User: The target is a putative addiction module antidote protein from Pasteurellaceae, and the binder is a nanobody. What chemical problem does this site pose?
Target sequence: MKFIEYDAAKYLTDEETIAFYLTDALENGSEAEFLLALKNVAKARGMTQLAKDSGVPRESLYKTLSGESKPRFETITKIVNALGVNLAFTPRSTSI
Starting binder sequence: QVQLVESGGGLVQAGGSLRLSCAASGYDISFLNTGWFRQAPGKEREGVAAMIVLAGSTLYADSVKGRFTISRDKGKNTVYLQMDSLKPEDTATYYCAAVRLTRPASEFDHWGQGTQVTVSS

In silico complex, binder last:
């Protein structure tokens, strides 16, 4: 029951697409799903470059994005900011 | 809690057209890879058409290419399958399916109950 192999990282090439993708995972997914989404974006950027841009050591990026540790919020914000996007809050819908 | 409900199936003569609808609830279809699958009695379920959001592309089985069109209406949270030039071999139960963007698109995990399409003579 499949059409095509799909790797989201291949298409995460600009800040608008990255923001769209991460927003869905944050608002509609579990914590684990959000970390998976960050991992996919990190793959698109390159882990070494993301470490430089975020100030998070590369080893810490791997642990955080693999789910081996519970990340500090500070670590998440550093990664998100380095990706060129902002965290934002929207009012929750009471339907859907 | 993605829920998918198909409609629009029915009996149609060969050469005719039908439009299937898949109303989604519990999730915005803008964030879902969606597709149509079909299963005839005694056969395996097969993919018919898919819409891959991040790739910005649509995919079709060779057997329906040029005759079927997948589309969506974000305002109605609904996915469509326009089926033209129908043939008796298109007779099947048609299923709408969806999968979250972070999951492999080859592994659709939300399914409707199906709608029957029967193409006569």
């Amino acid at each position: 029951m499949k059409f095509i192999e799909y790797d989201a990282a291949k298409y995460l090439t600009d800040e608008e697409t990255i923001a769209f993708y991460l927003t869905d995972a944050l608002e509609n997914g579990s914590e684990a799903e959000f970390l998976l989404a960050l991992k996919n974006v990190a793959k698109a950027r390159g882990m070494t470059q993301l470490a430089k841009d975020s100030g998070v050591p590369r080893e810490s990026l791997y642990k955080t994005l693999s789910g081996e540790s519970k990340p500090r919020f500070e670590t998440i914000t550093k990664i998100v900011n380095a990706l060129g996007v902002n965290l934002a809050f929207t009012p929750r819908s009471t339907s859907i | 809690q993605v829920q998918l409900v198909e409609s629009g199936g029915g009996l149609v003569q060969a050469g005719g057209s039908l439009r299937l609808s898949c109303a989604a609830s519990g999730y915005d279809i803008s964030f879902l890879n969606t597709g149509w699958f079909r299963q005839a009695p005694g056969k395996e379920r097969e993919g018919v058409a898919a819409m891959i959001v991040l790739a910005g592309s649509t995919l079709y089985a060779d057997s329906v290419k040029g005759r079927f069109t997948i589309s969506r209406d974000k305002g109605k949270n609904t996915v469509y399958l326009q089926m033209d030039s129908l043939k008796p071999e298109d007779t099947a139960t048609y299923y709408c399916a969806a999968v979250r963007l972070t999951r492999p698109a080859s592994e659709f995990d939300h399914w409707g109950q199906g709608t029957q399409v029967t193409v006569s003579s």

Model: The site mixes greasy and aromatic side chains with scattered acids, so a binder has to bury oily surface while still answering charge. On the target, Phe3, Ile4, Tyr6, Tyr11, Phe20 and Tyr21 offer the oily part; Asp24 and Glu33 offer the charge. Both the structures and the changes in binding discussed here are computed, not measured. Binder residues are numbered straight along the chain.

User: Start with Y27R and V53L together, in CDR1 and CDR2. Describe the predicted binding consequence.

Model: Decline. In the starting design, Tyr27 hydrogen-bonds to the target's Asp24 and rests on Asn28, while Val53 only grazes Phe20. The variant has no reliably modelled placement, so its new contacts are unknown. Arginine's charge should suit Asp24, so charge alone doesn't explain the result, and the pair can't be separated. The starting design remains the best so far.

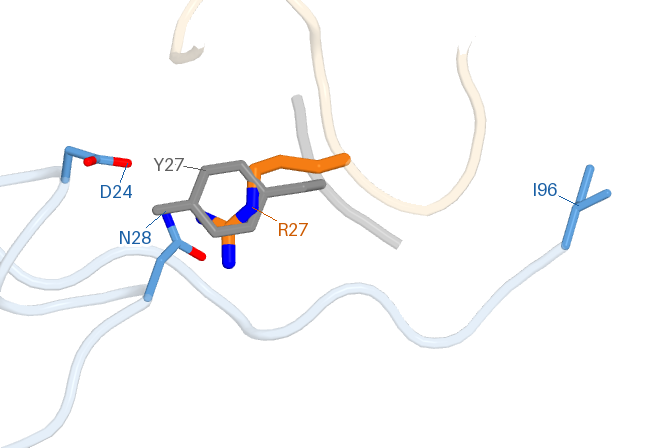
Close-up of Y27R, with the old side chain in gray, the new one in orange and the target's Asp24, Asn28 and Ile96 in blue. The close-ups each come from a single predicted structure, whose polar contacts are dashed; a bond that most other predictions lack is treated as absent in the text.

User: I need a binder predicted to be at least as good as the best design so far. Does A55I, in CDR2, clear that bar?

Model: No, it is predicted to fall short. Ala55 sits against the target's Tyr11. Isoleucine is also greasy but bulkier, so crowding is a plausible cause, though the model gives no trustworthy view of the new side chain. Ala55 stays.

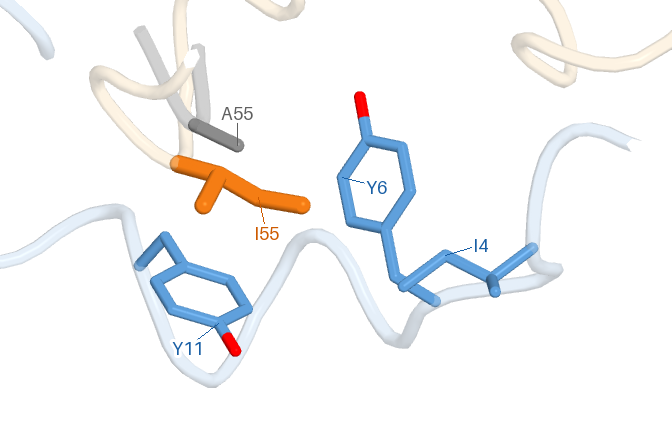
Close-up of A55I with the target's Ile4, Tyr6 and Tyr11.

User: Next is L54F, also in CDR2. Is predicted binding preserved, improved or reduced?

Model: Reduced. Leu54 nestles among the target's Tyr6, Ala8, Tyr11 and Tyr21. Phenylalanine keeps the oily character but is larger, and perhaps this pocket has no room for it. Its pose is too uncertain to confirm that. Leu54 is kept.

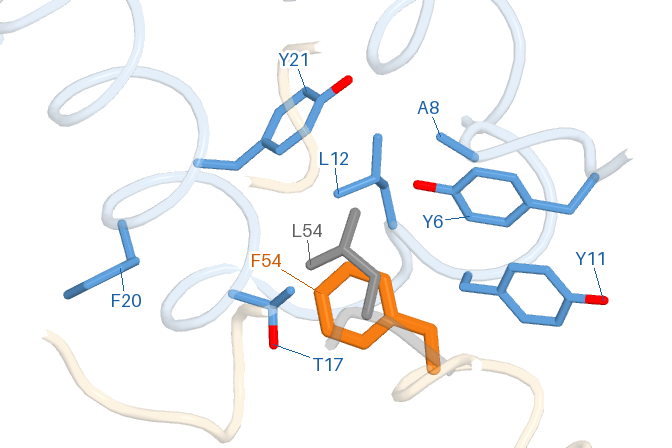
Close-up of L54F with the target's Tyr6, Ala8, Tyr11, Leu12, Thr17, Phe20 and Tyr21.

User: What about a smaller side chain there, L54S? Is the target expected to be bound less tightly?

Model: Yes, less tightly. Serine replaces the same leucine, which touches Tyr6, Ala8, Tyr11 and Tyr21 on the target. It is small and polar, so it probably fills and greases this pocket poorly. Again the model doesn't settle on a dependable arrangement, and the best design so far is unchanged.

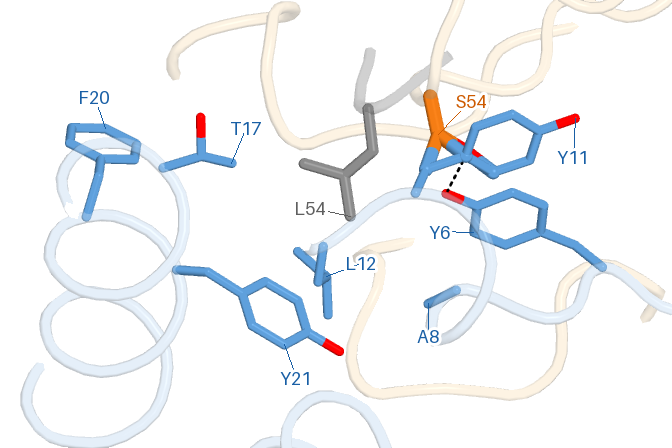
Close-up of L54S with the target's Tyr6, Ala8, Tyr11, Leu12, Thr17, Phe20 and Tyr21.

User: Now two CDR1 edits at once, S30G and N33D. Do they raise predicted binding?

Model: They don't; they lower it. Both residues are peripheral to begin with: Ser30 lightly brushes the target's Phe20, and Asn33 lightly brushes Tyr6. N33D brings a negative charge near an aromatic ring, which may be unwelcome, but no single edit can be blamed and the new contacts are unresolved. Neither edit is carried forward.

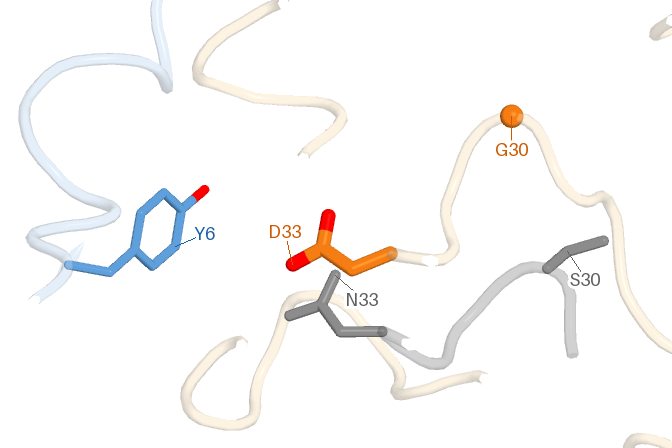
Close-up of S30G and N33D with the target's Tyr6.

User: Y27K in CDR1 comes with T102S in CDR3. Does this variant weaken predicted binding?

Model: Yes, it does. Tyr27 holds its hydrogen bond to the target's Asp24 and its contact with Asn28; Thr102 lies on Tyr21 and Ala37. Lysine could in principle attract Asp24, but it lacks tyrosine's ring, and serine loses a methyl group that could touch oily surface. With the pose unclear, the share of each edit is unknown. Both original residues stay.

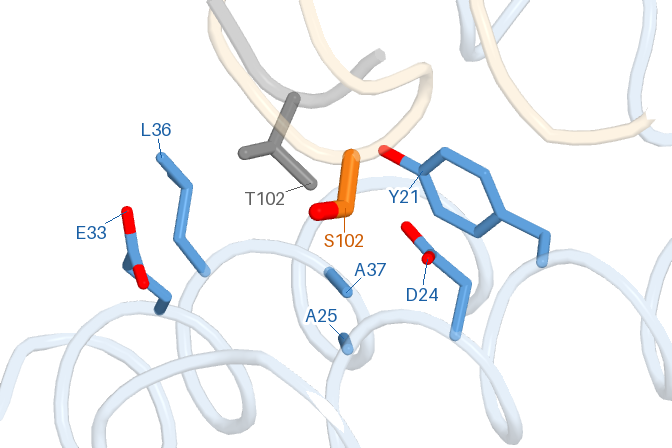
Close-up of T102S with the target's Tyr21, Asp24, Ala25, Glu33, Leu36 and Ala37.

User: Take L101R, in CDR3. A verdict on its predicted consequence?

Model: Decline. Leu101 rests on the target's Tyr21. Arginine puts a charge where a greasy side chain meets an aromatic one, a likely penalty, although its actual position can't be read with confidence. Leu101 is retained.

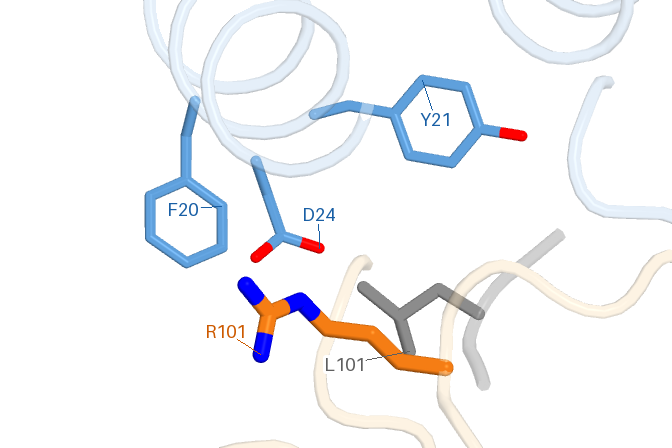
Close-up of L101R with the target's Phe20, Tyr21 and Asp24.

User: F31E in CDR1 is paired with L59I in CDR2. Does the variant at least match the best design so far, by prediction?

Model: No, it falls short. Phe31 covers the target's Phe20 and Asp24, and Leu59 covers Phe3 and Ile4. Glutamate gives up the aromatic ring and brings a negative charge towards negative Asp24, so repulsion is a reasonable suspicion. L59I may contribute too; the pair doesn't tell, and neither new contact is well defined. The best design so far keeps Phe31 and Leu59.

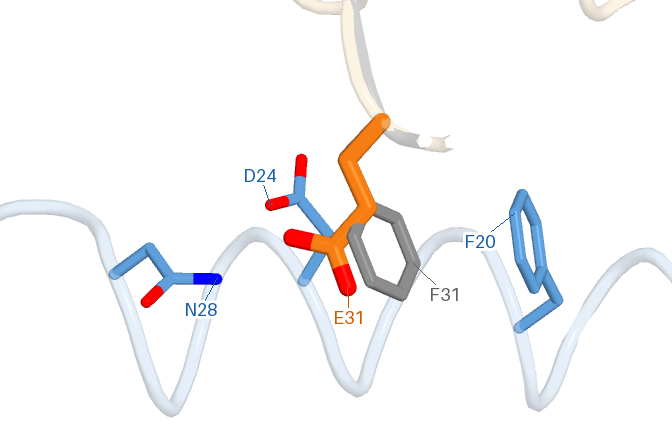
Close-up of F31E, laid onto the earlier design's pose, with the target's Phe20, Asp24 and Asn28.

User: V53R in CDR2 and A105S in CDR3 go in together. Is predicted binding preserved, improved or reduced?

Model: Reduced. Val53 makes only a glancing contact with the target's Phe20, while Ala105 sits on Tyr6. Both edits add polarity beside aromatic rings, which may cost something, but the model leaves the new contacts open and the two effects entangled. Both edits are dropped.

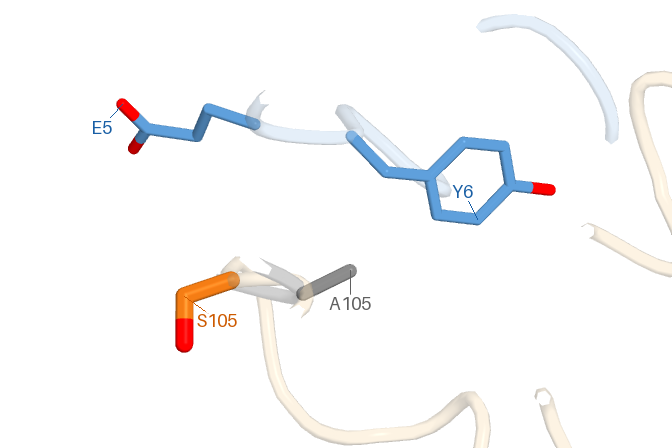
Close-up of A105S with the target's Glu5 and Tyr6.

User: L59R puts a charge in CDR2. Is the target expected to be bound less tightly?

Model: No, more tightly. Leu59 lies on the target's Phe3 and Ile4. Arg59 keeps both contacts, and its side chain adds a hydrogen bond to the backbone of Phe3. Elsewhere, Ile52 and Phe108 now touch Ile4, and the backbone of Leu101 hydrogen-bonds to Tyr6. A long side chain with a polar tip plausibly serves both needs here. L59R is carried forward as the best design so far.

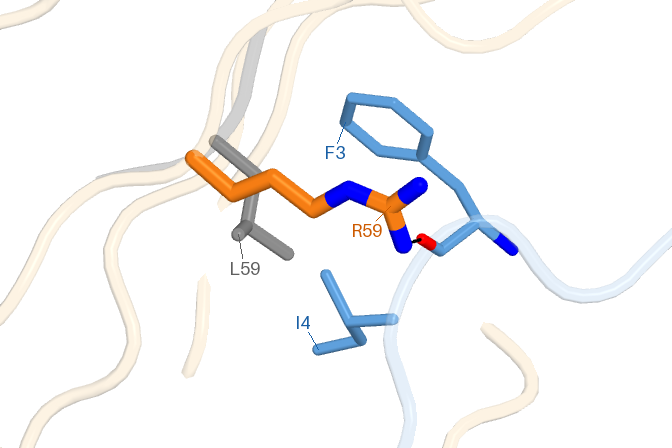
Close-up of L59R with the target's Phe3 and Ile4.

User: On that background, does F31R in CDR1 raise predicted binding?

Model: It doesn't; binding is about flat. Arg31 still covers the target's Phe20 and Asp24 and gains a salt bridge with Asp24, and Thr102 picks up Ala37. The likely reading is that the new charge pairing only makes up for the lost aromatic ring. The best design so far keeps Phe31.

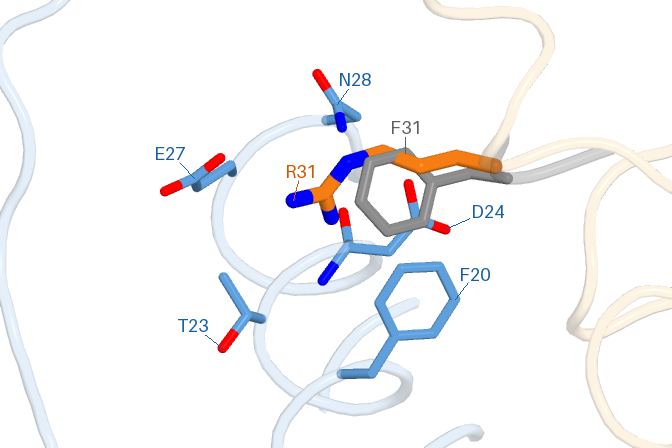
Close-up of F31R with the target's Phe20, Thr23, Asp24, Glu27 and Asn28.

User: And F31Y at the same position? Does it weaken predicted binding?

Model: No, it strengthens it. Tyr31 touches the same target residues as Phe31 did, Phe20 and Asp24, so the listed contacts don't explain the gain. One inference is that tyrosine keeps the ring while its hydroxyl group tolerates the polar surroundings better. F31Y joins L59R in the best design so far.

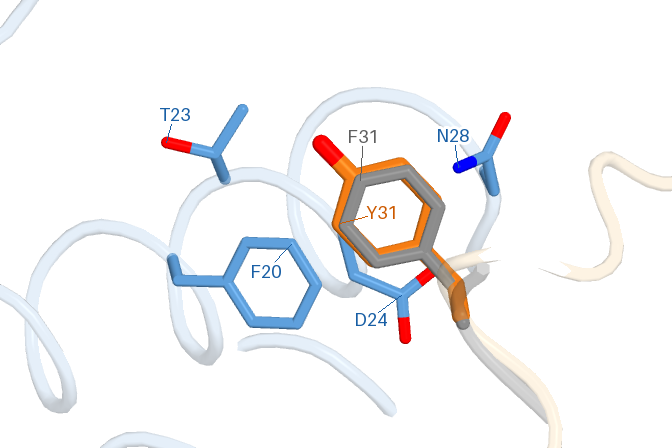
Close-up of F31Y with the target's Phe20, Thr23, Asp24 and Asn28.

User: R100G strips a side chain from CDR3. A verdict on the predicted effect?

Model: Decline. Arg100 forms a salt bridge with the target's Glu33, and Gly100 keeps no steady contact at all. Leu101 also loses Phe20, while Thr102 gains Leu36. Losing the charge pairing is the likeliest cost, and the extra contact evidently doesn't repay it. Arg100 stays.

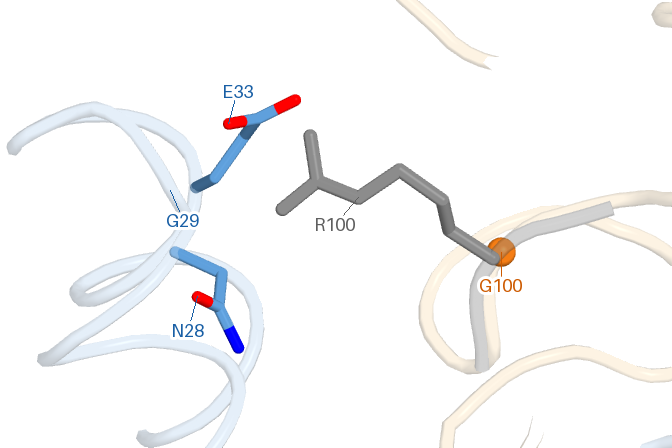
Close-up of R100G with the target's Asn28, Gly29 and Glu33.

User: T102S returns, now with P104M, both in CDR3. Does the pair clear the bar set by the best design so far, as predicted?

Model: No, it falls short. Thr102 rests on the target's Tyr21, but Ser102 merely skims Tyr21 and Asp24. Pro104 hardly meets Tyr6, whereas Met104 reaches Ala8 and Asn40. The weakened contact at 102 may outweigh the new one at 104, though the pair leaves that unproven. Neither edit is kept.

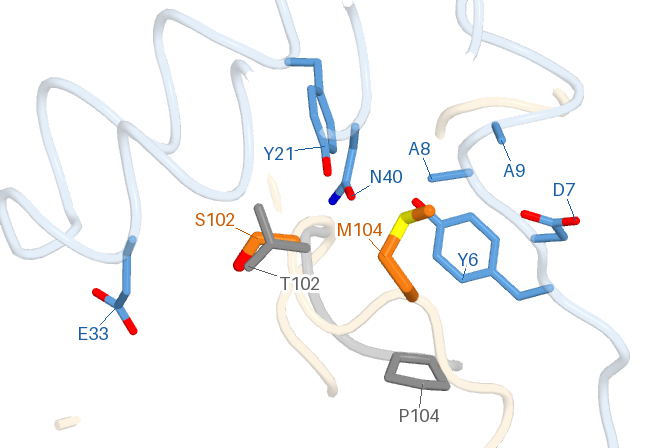
Close-up of T102S and P104M with the target's Tyr6, Asp7, Ala8, Ala9, Tyr21, Glu33 and Asn40.

User: I52E in CDR2 joins R100S in CDR3. Is predicted binding preserved, improved or reduced?

Model: Reduced, and by a large margin. Ile52 sits on the target's Ile4 and Tyr6, and Arg100 has its salt bridge with Glu33. Glutamate puts charge on an oily patch, and serine can't replace arginine's positive charge. Both losses probably hurt, in unknown proportion, since the variant's pose is unreliable. The best design so far stands.

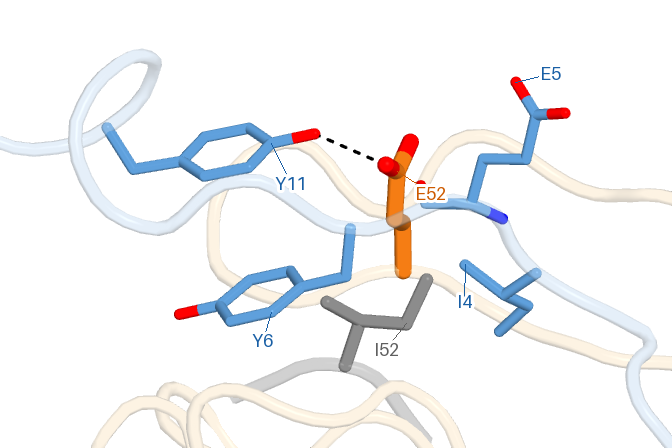
Close-up of I52E with the target's Ile4, Glu5, Tyr6 and Tyr11.

User: Last, T102V and P104E, both in CDR3. Is the target expected to be bound less tightly?

Model: No, more tightly. Thr102 touches the target's Tyr21; Val102 instead lies against Glu33, Leu36 and Ala37. Pro104 scarcely meets Tyr6, while Glu104 rests on Leu36. The backbone of Gly26 also gains a hydrogen bond with the backbone of Ile96. Greasy valine suits Leu36 and Ala37, but the contacts don't show why an acid would help at 104, and the edits aren't separated. Both are carried forward.

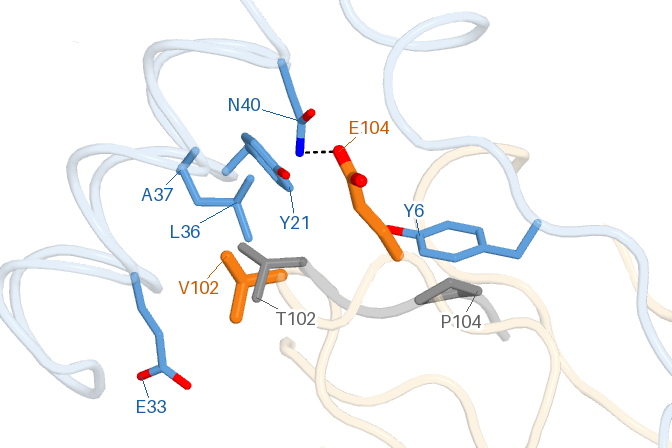
Close-up of T102V and P104E with the target's Tyr6, Tyr21, Glu33, Leu36, Ala37 and Asn40.

User: Which design is the overall best, then?

Model: The one carrying L59R, F31Y, T102V and P104E. It is predicted to bind far better than the starting design, with moderate confidence in its modelled interface.
Final binder sequence: QVQLVESGGGLVQAGGSLRLSCAASGYDISYLNTGWFRQAPGKEREGVAAMIVLAGSTRYADSVKGRFTISRDKGKNTVYLQMDSLKPEDTATYYCAAVRLVREASEFDHWGQGTQVTVSS

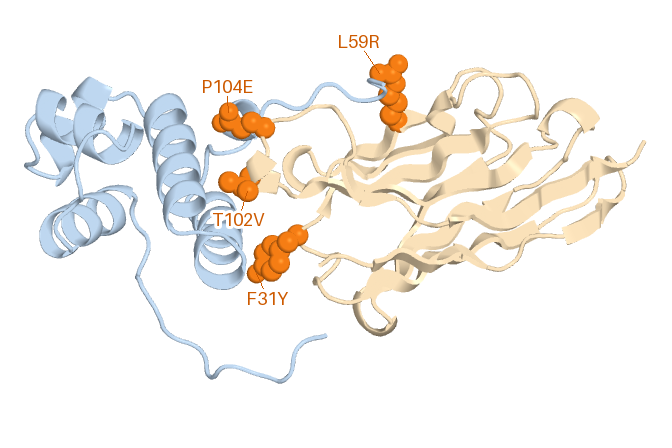
The whole final complex, with the target in pale blue, the binder in pale orange and the side chains that differ from the start as orange spheres.

User: So what does this target want from a binder?

Model: The predictions favor an oily core with polar groups placed around it. Leu54 is the clearest core position: against the target's Tyr6, Ala8, Tyr11, Phe20 and Tyr21, both a larger aromatic and a small polar replacement fare worse. Keep Ala55 small beside Tyr11, and Leu101 greasy beside Phe20 and Tyr21. Ile52 probably belongs with them, facing Ile4 and Tyr6, though its only edit came with a change at Arg100.

At the edges, position 59 favors arginine, which reaches the backbone of Phe3. Position 100 favors arginine to pair with Glu33; glycine alone costs binding. Position 31 favors tyrosine over phenylalanine or arginine near Phe20 and Asp24, and glutamate looks like a poor choice, though it was tried only in a pair. Tyr27 is best left alone: arginine and lysine both came in declining variants, each with a second edit.

At 102, valine appears in a gain and serine in two declines, always with a partner, so a greasy preference is likely but not isolated. Glutamate at 104 is promising only alongside Val102. Above all, avoid putting charge into the oily core, and avoid removing the arginine that answers Glu33.